A nanobody against a bacterial cupin domain

The nanobody covers a surface made mostly of β-strands, where aromatic and aliphatic side chains lie among charged ones. The target is a bacterial (S)-ureidoglycine aminohydrolase cupin domain-containing protein. All structures and binding outcomes here are predictions, with no measurements behind them.

Target sequence: MAISVTSACPQSTINELGIRQWPIWTCEASTFPWTYAEQETCLLLEGEVTVKPEGGKPVRFGAGDLVVFPAGMSCIWEVHQAVRKHYRFG

Starting nanobody: EVQLVESGGGLVQPGGSLTLSCAASGFKRKYELYAWYRQAPGKKRELVAAITRKEWKFYMDSVKGRFTISRDNAKNSVYLQMNSLRAEDTAVYYCARNWRPPGEYISWGQGTLVTVSS

Predicted complex (target, then binder):
Amino acid sequence: MAISVTSACPQSTINELGIRQWPIWTCEASTFPWTYAEQETCLLLEGEVTVKPEGGKPVRFGAGDLVVFPAGMSCIWEVHQAVRKHYRFG
Amino acid sequence: EVQLVESGGGLVQPGGSLTLSCAASGFKRKYELYAWYRQAPGKKRELVAAITRKEWKFYMDSVKGRFTISRDNAKNSVYLQMNSLRAEDTAVYYCARNWRPPGEYISWGQGTLVTVSS
Repeated sequence: MAISVTSACPQSTINELGIRQWPIWTCEASTFPWTYAEQETCLLLEGEVTVKPEGGKPVRFGAGDLVVFPAGMSCIWEVHQAVRKHYRFG
Repeated sequence: EVQLVESGGGLVQPGGSLTLSCAASGFKRKYELYAWYRQAPGKKRELVAAITRKEWKFYMDSVKGRFTISRDNAKNSVYLQMNSLRAEDTAVYYCARNWRPPGEYISWGQGTLVTVSS
């Protein structure tokens, strides 16, 4: 599976999934590698990010976007503007 | 628990070469990756290069074409071949292992000093 981006995630989706109760993660502008052992679903509250998956095209997303990262994916995160996001694994 | 031990740092003249080694111990993970980071005096630690278990490699632009990351899975070791060294490469180099987002799940070694000076 590839990275899935829902731009400007509707409030109804946020409410239905209970996203506001998910934990918060923050990250300053930086570049780091990452490998997902399990799927992550996240809603960006702030930030601008490009993620380049192994063997795939870079995906860009920002504030208001709901993003799903598949389990087993290795990638490079480029954080252009500091991130604040709700996240859940599994 | 993962333990990482870097070696191979030293003093070298501009244009010279060094090979850094990182010996890893501990339990292997299906989705592990290793990275080299460096921290120059007065600066924040920055990524240099990364390598996955399947040997997908990534380099920051500042080192691309001059540095080569590699690994030997049988020896649980990761290497950084540094060629055409410049003064701005002077830093403490750290081996790191990532296996789980998010946050603070990077294991670090103690670092090895590389000094590039005339």

Numbering is sequential along each chain and follows no antibody scheme. At the start, the binder's CDR1 lies over target Pro33, Trp34 and Thr35, its CDR2 reaches target Pro53, Glu54, Cys75 and Ile76, and its CDR3 meets target Trp25, Trp34, Glu38 and Phe89. Each trial mutates the best design so far, the incumbent, and is compared with it. Mutations carry forward only when the variant becomes the incumbent.

Trial 1. Trp56→Asn + Pro102→Trp is strongly disfavored by the calculation. In the incumbent, Trp56 of CDR2 spans target Pro53, Glu54, Cys75 and Ile76, while Pro102 of CDR3 rests against target Trp25. The variant cannot be placed reliably on the target. Losing a broad ring at one site or adding one at the other could be responsible.

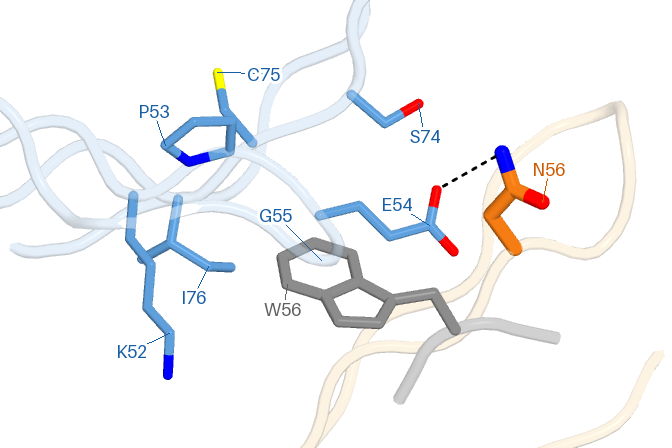
Trp56→Asn beside target Pro53, Glu54, Cys75 and Ile76, with the old side chain gray, the new one orange and target residues blue. In every panel, a dashed line is a polar contact in that particular model; the text follows the consensus of the predictions, so the two can differ.

Trial 2. Asn98→Ile + Pro102→Tyr is predicted to bind more tightly and becomes the incumbent. CDR3 position 98 gives up a hydrogen bond to the backbone of target Pro33 but stays against target Trp34. Where proline met only target Trp25, Tyr102 also reaches target Trp34, Lys85, Tyr87 and Phe89 and hydrogen-bonds to Glu40 and Lys85. A ring with a polar tip seems well suited to this mixed patch, although neither mutation is tested alone. Elsewhere, binder Thr52 gains a hydrogen bond to target Glu54, and binder Tyr31 loses one to target Thr35.

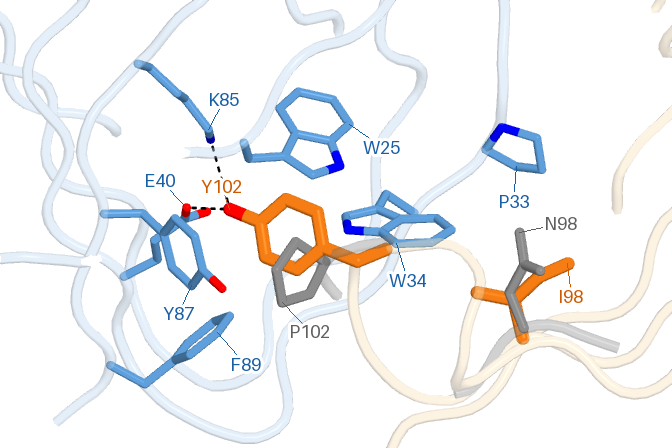
Asn98→Ile + Pro102→Tyr with target Trp25, Trp34, Glu40, Lys85, Tyr87 and Phe89.

Trial 3. With Phe58→Thr + Gly103→Tyr, predicted binding is much weaker. Phe58 of CDR2 bridges target Thr31 and Ile76, whereas threonine reaches only Ile76. CDR3 position 103 merely grazes target Trp34 before and after. The contacts point to the lost phenyl ring, but the tyrosine may also contribute.

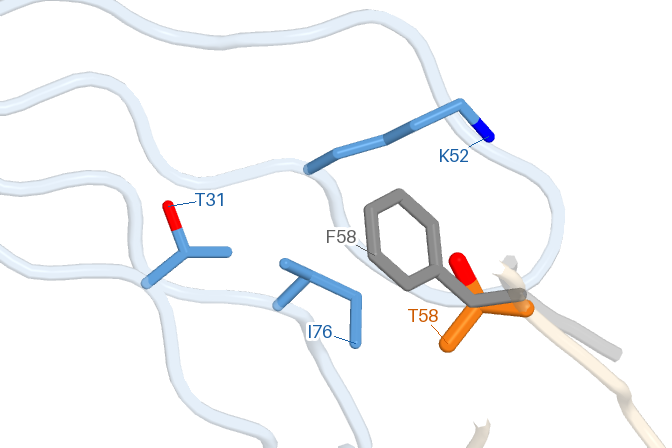
Phe58→Thr near target Thr31, Lys52 and Ile76.

Trial 4. Glu32→Thr + Thr52→His is heavily disfavored by the calculation. CDR1 position 32 loses a marginal contact with target Thr35. In CDR2, histidine forfeits the hydrogen bond to target Glu54 and only brushes target Thr35 and Ser74. Binder Trp56 also leaves target Pro53, suggesting that the pair disturbs the seating of CDR2.

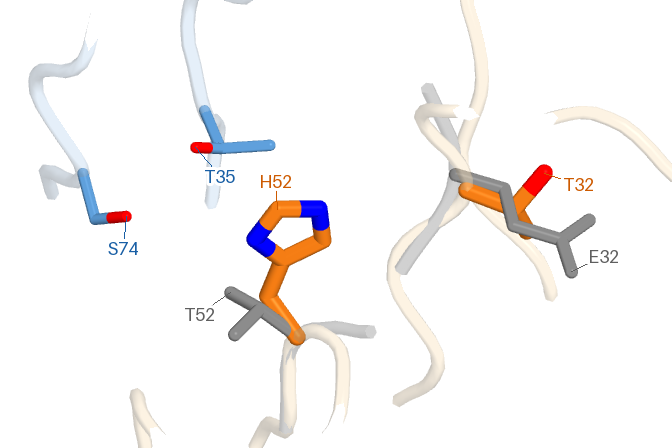
Glu32→Thr + Thr52→His near target Thr35 and Ser74, with the old binder laid onto the new pose.

Trial 5. Phe58→Asn is predicted to bind more weakly. Asparagine keeps the contact with target Ile76 but not with target Thr31, which also loses contact with Met60 of the binder's framework. A small polar amide probably cannot cover the surface that the ring does.

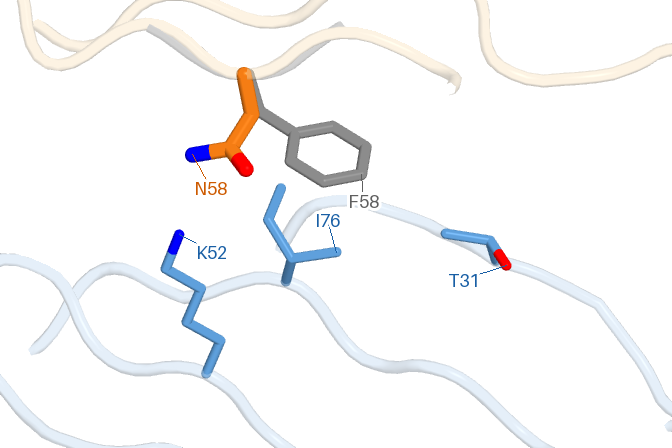
Phe58→Asn beside target Thr31, Lys52 and Ile76.

Trial 6. For Trp56→His, the calculation predicts much weaker binding. No dependable binding geometry emerges, so the new contacts are unknown. This single mutation isolates position 56 and suggests that a smaller, more polar ring cannot replace the indole across target Pro53, Glu54, Cys75 and Ile76.

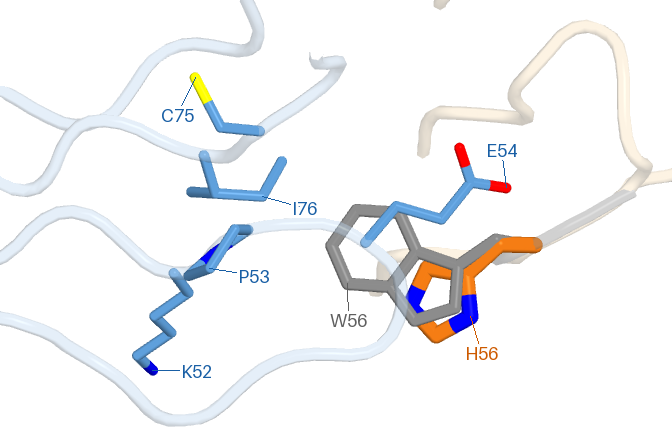
Trp56→His near target Pro53, Glu54, Cys75 and Ile76, with the variant laid onto the earlier design's pose.

Trial 7. Thr52→Asn + Trp56→Thr is strongly disfavored by the calculation. Both original CDR2 side chains touch target Glu54, Thr52 through a hydrogen bond, and without them the binder's placement is uncertain. Given trial 6, removing the tryptophan may be explanation enough, and the effect of Asn52 remains unresolved.

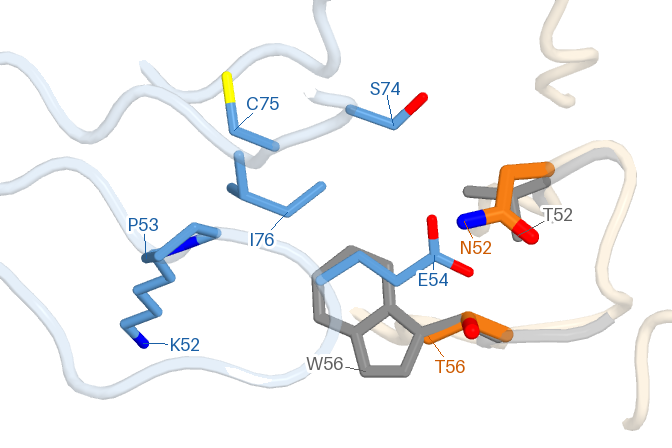
Thr52→Asn + Trp56→Thr near target Pro53, Glu54 and Ile76, with the variant laid onto the earlier design's pose.

Trial 8. Ile98→Trp weakens predicted binding. The larger side chain touches target Pro33 as well as Trp34, but binder Thr52 loses its hydrogen bond to target Glu54 and binder Trp56 trades target Pro53 for Ser74. Extra bulk in CDR3 may gain local contact at the expense of the fit of CDR2.

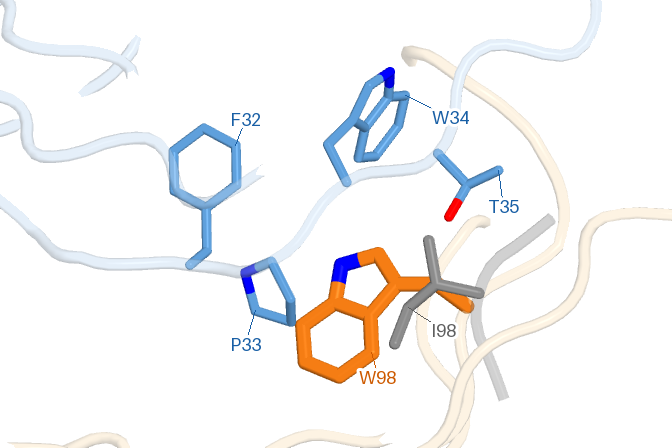
Ile98→Trp with target Phe32, Pro33, Trp34 and Thr35.

Trial 9. Ile98→Glu + Arg100→Tyr is disfavored by the calculation. Glu98 stays against target Trp34, while CDR3 position 100 exchanges a salt bridge with target Glu38 for contact with target Phe89. The bond from binder Thr52 to target Glu54 also disappears. Either the lost ion pair or a carboxylate beside an aromatic ring could be costly.

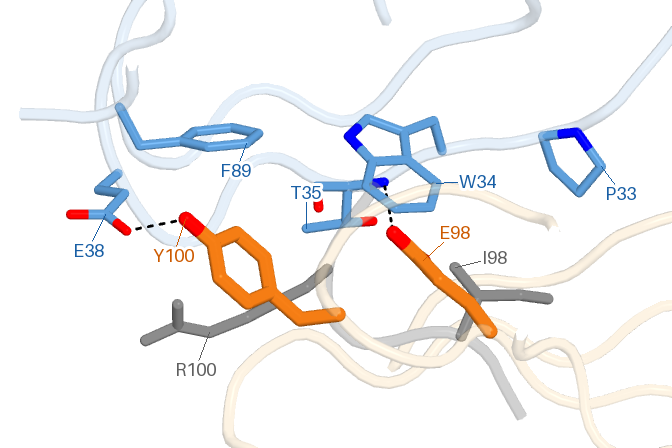
Ile98→Glu + Arg100→Tyr near target Trp34, Glu38 and Phe89.

Trial 10. The Ile98→Leu variant is predicted to bind more weakly. Leucine keeps target Trp34 and adds target Pro33, and binder Leu33 gains target Thr35, so the contacts do not explain the result. The β-branched shape of isoleucine may suit the loop better.

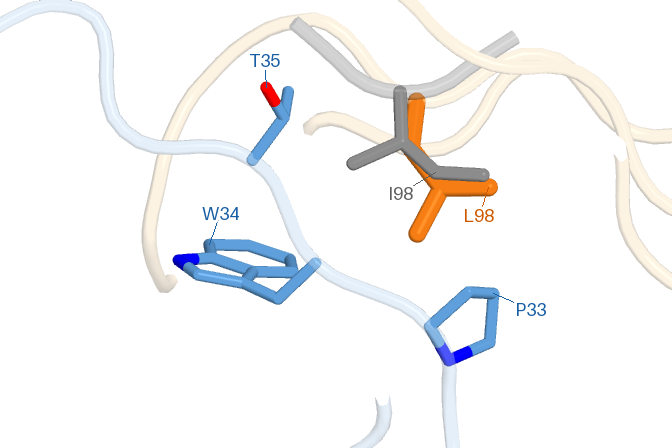
Ile98→Leu beside target Pro33, Trp34 and Thr35.

Trial 11. Gly103→Arg is favored by the calculation and joins Ile98 and Tyr102 in the incumbent. Like glycine, arginine only skims target Trp34, and no new contact accounts for the gain. A change in the charge or flexibility of CDR3 is a possible cause.

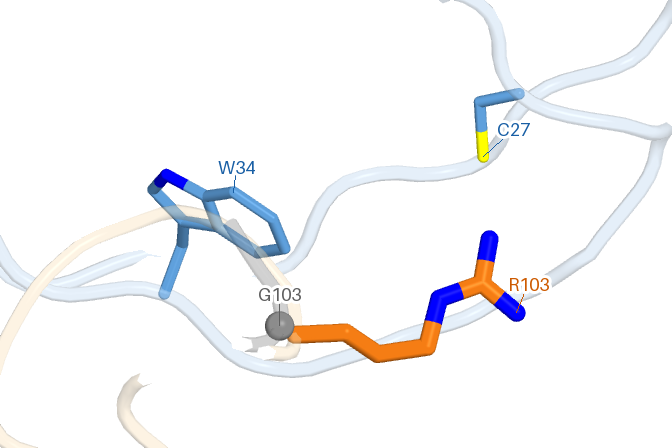
Gly103→Arg near target Cys27 and Trp34.

Trial 12. Leu33→Val leads to weaker predicted binding. This CDR1 leucine lies against target Pro33 and Trp34, whereas valine meets Pro33 and Thr35. The salt bridge from binder Arg100 to target Glu38 and the hydrogen bond from binder Tyr102 to target Lys85 are also lost. The longer leucine may help to position CDR3.

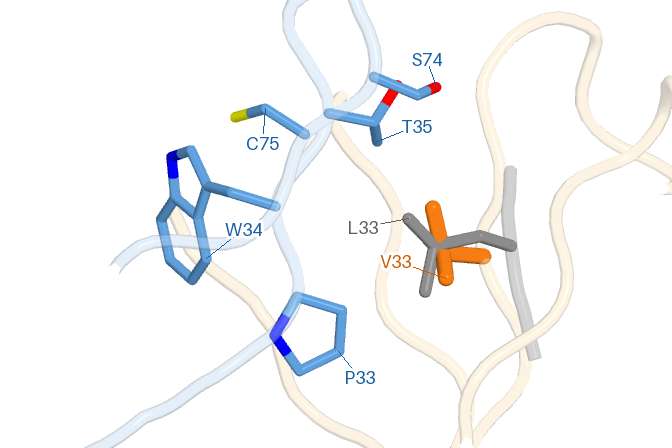
Leu33→Val with target Pro33, Trp34 and Thr35.

Trial 13. Phe58→Leu is predicted to bind far more weakly. Leucine retains target Ile76, but both it and Leu47 of the binder's framework lose contact with target Thr31. Hydrophobicity alone appears insufficient here, and the reach of the flat ring probably matters.

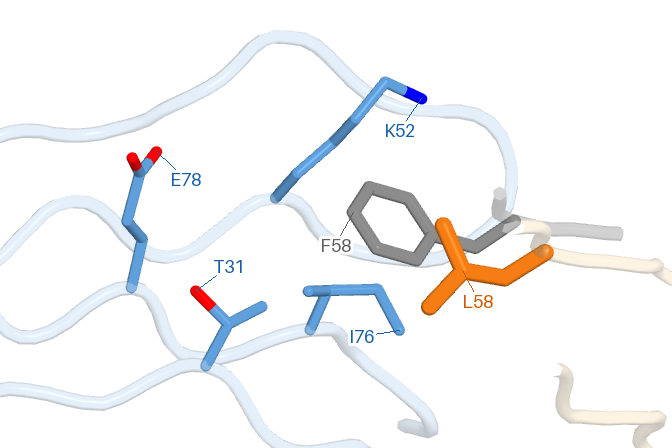
Phe58→Leu near target Thr31, Lys52, Ile76 and Glu78.

Trial 14. Ile98→Leu + Tyr102→Phe is sharply disfavored by the calculation. Position 98 moves from target Trp34 to Pro33. Phe102 keeps target Tyr87 and Phe89 but loses target Trp25 and Trp34 and, lacking a hydroxyl, the hydrogen bonds to target Glu40 and Lys85. Leu98 alone carried a smaller penalty in an earlier incumbent, which suggests that the hydroxyl contributes.

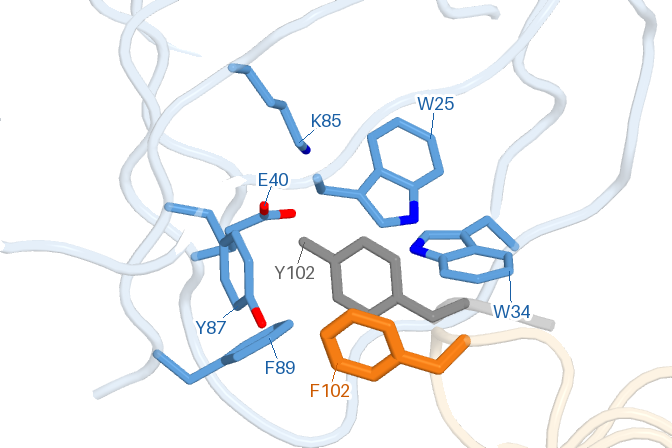
Tyr102→Phe among target Trp25, Trp34, Glu40, Lys85, Tyr87 and Phe89.

Trial 15. With Leu33→Thr + Ile98→Thr, the design is predicted to bind much more weakly. Both binder positions lose target Trp34. Binder Thr33 still rests on target Pro33, which binder Thr98 hardly reaches. Two small polar side chains probably leave this nonpolar patch poorly covered, although their effects cannot be separated.

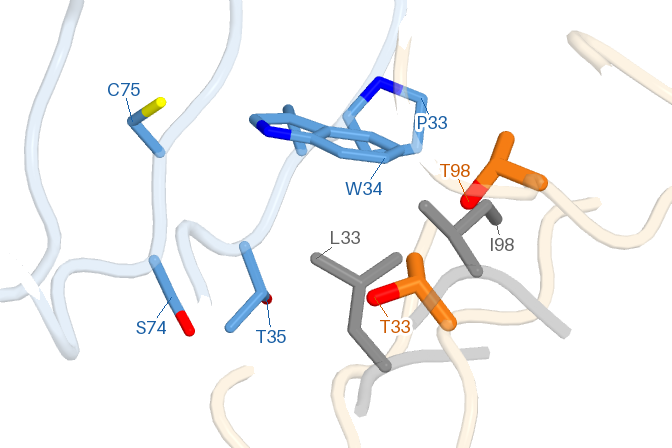
Leu33→Thr + Ile98→Thr beside target Pro33, Trp34 and Thr35.

Trial 16. Pro101→Ser leaves predicted binding about the same, and the incumbent stands. This CDR3 proline touches target Trp34, Thr35, Tyr36 and Phe89, of which serine keeps only Tyr36. Binder Glu104 gains contact with target Trp34, but binder Arg100 loses its salt bridge and Tyr102 some of its packing. The contacts do not explain why these losses are tolerated.

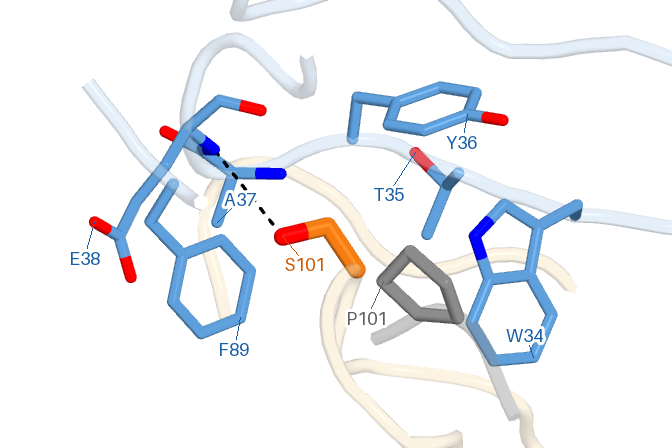
Pro101→Ser with target Trp34, Thr35, Tyr36 and Phe89.

Trial 17. Phe58→Met is disfavored by the calculation. Like threonine, asparagine and leucine at this position, methionine holds target Ile76 and misses target Thr31. A flexible nonpolar chain seems less able than a rigid ring to span the two.

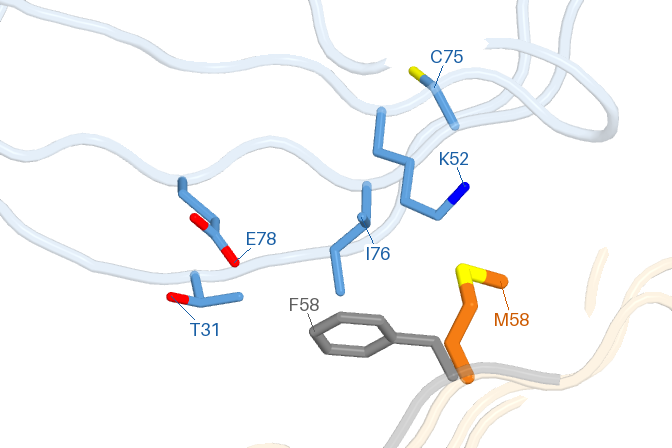
Phe58→Met near target Thr31, Cys75 and Ile76.

Trial 18. Leu33→Asp greatly weakens predicted binding. Aspartate remains against target Pro33 and Trp34 and adds hydrogen bonds to target Thr35 and the backbone of Trp34 and Thr35. However, the binder shifts, parting its Leu47 from target Pro33 and breaking the bond from its Thr52 to target Glu54. The new bonds probably do not repay this displacement and the cost of stripping water from a charge.

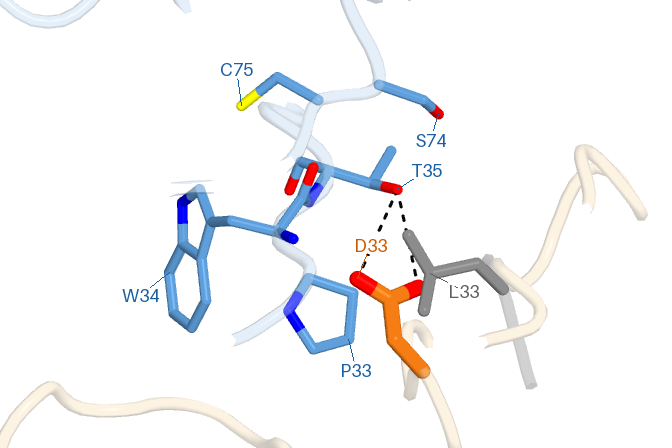
Leu33→Asp beside target Pro33, Trp34 and Thr35.

Trial 19. Trp99→Val is predicted to bind more tightly and enters the incumbent. The CDR3 tryptophan makes only glancing contact with target Thr35, and valine is similarly peripheral to target Thr35 and Ala37. These contacts offer no clear explanation, although a compact β-branched residue might support the loop's conformation.

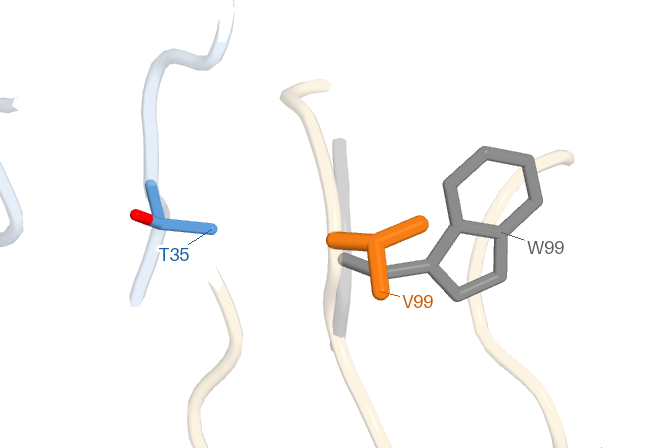
Trp99→Val near target Thr35.

The best design carries Asn98→Ile + Trp99→Val + Pro102→Tyr + Gly103→Arg, all in CDR3. It is predicted to bind far more tightly than the starting nanobody, and its interface is modelled with confidence.

Final nanobody: EVQLVESGGGLVQPGGSLTLSCAASGFKRKYELYAWYRQAPGKKRELVAAITRKEWKFYMDSVKGRFTISRDNAKNSVYLQMNSLRAEDTAVYYCARIVRPYREYISWGQGTLVTVSS

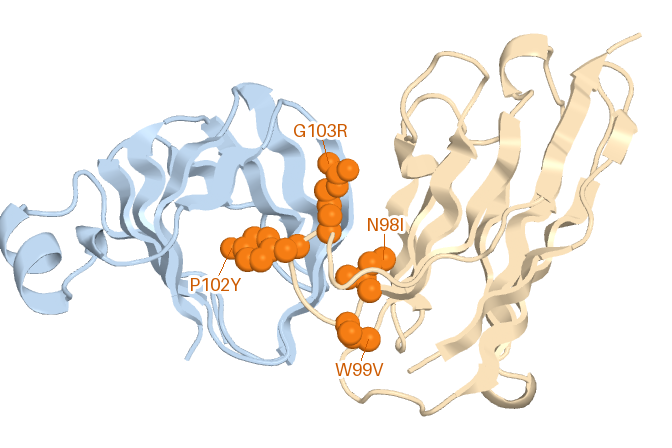
The whole final complex, with the target pale blue, the binder pale orange and the side chains that differ from the start as orange spheres.

Against this target, the predictions favor a binder that surrounds target Trp34 with well-fitted nonpolar side chains, namely leucine at binder position 33 and isoleucine at 98. They favor tyrosine at 102, whose ring lies among the target's aromatic residues while its hydroxyl can bond to target Glu40 and Lys85. In CDR2 they favor Trp56 across target Pro53, Glu54, Cys75 and Ile76, and Phe58 between target Thr31 and Ile76. Binder Thr52 and Arg100 supply polar partners for target Glu54 and Glu38, though neither is tested alone. At the margin, valine at binder position 99 and arginine at 103 are preferred, and serine is tolerated at 101.

The predictions disfavor replacing the large rings at binder positions 56 and 58, shortening or charging the side chain at 33, and enlarging or reshaping the isoleucine at 98. They also caution against gaining a local contact or hydrogen bond at the cost of the fit elsewhere in the interface.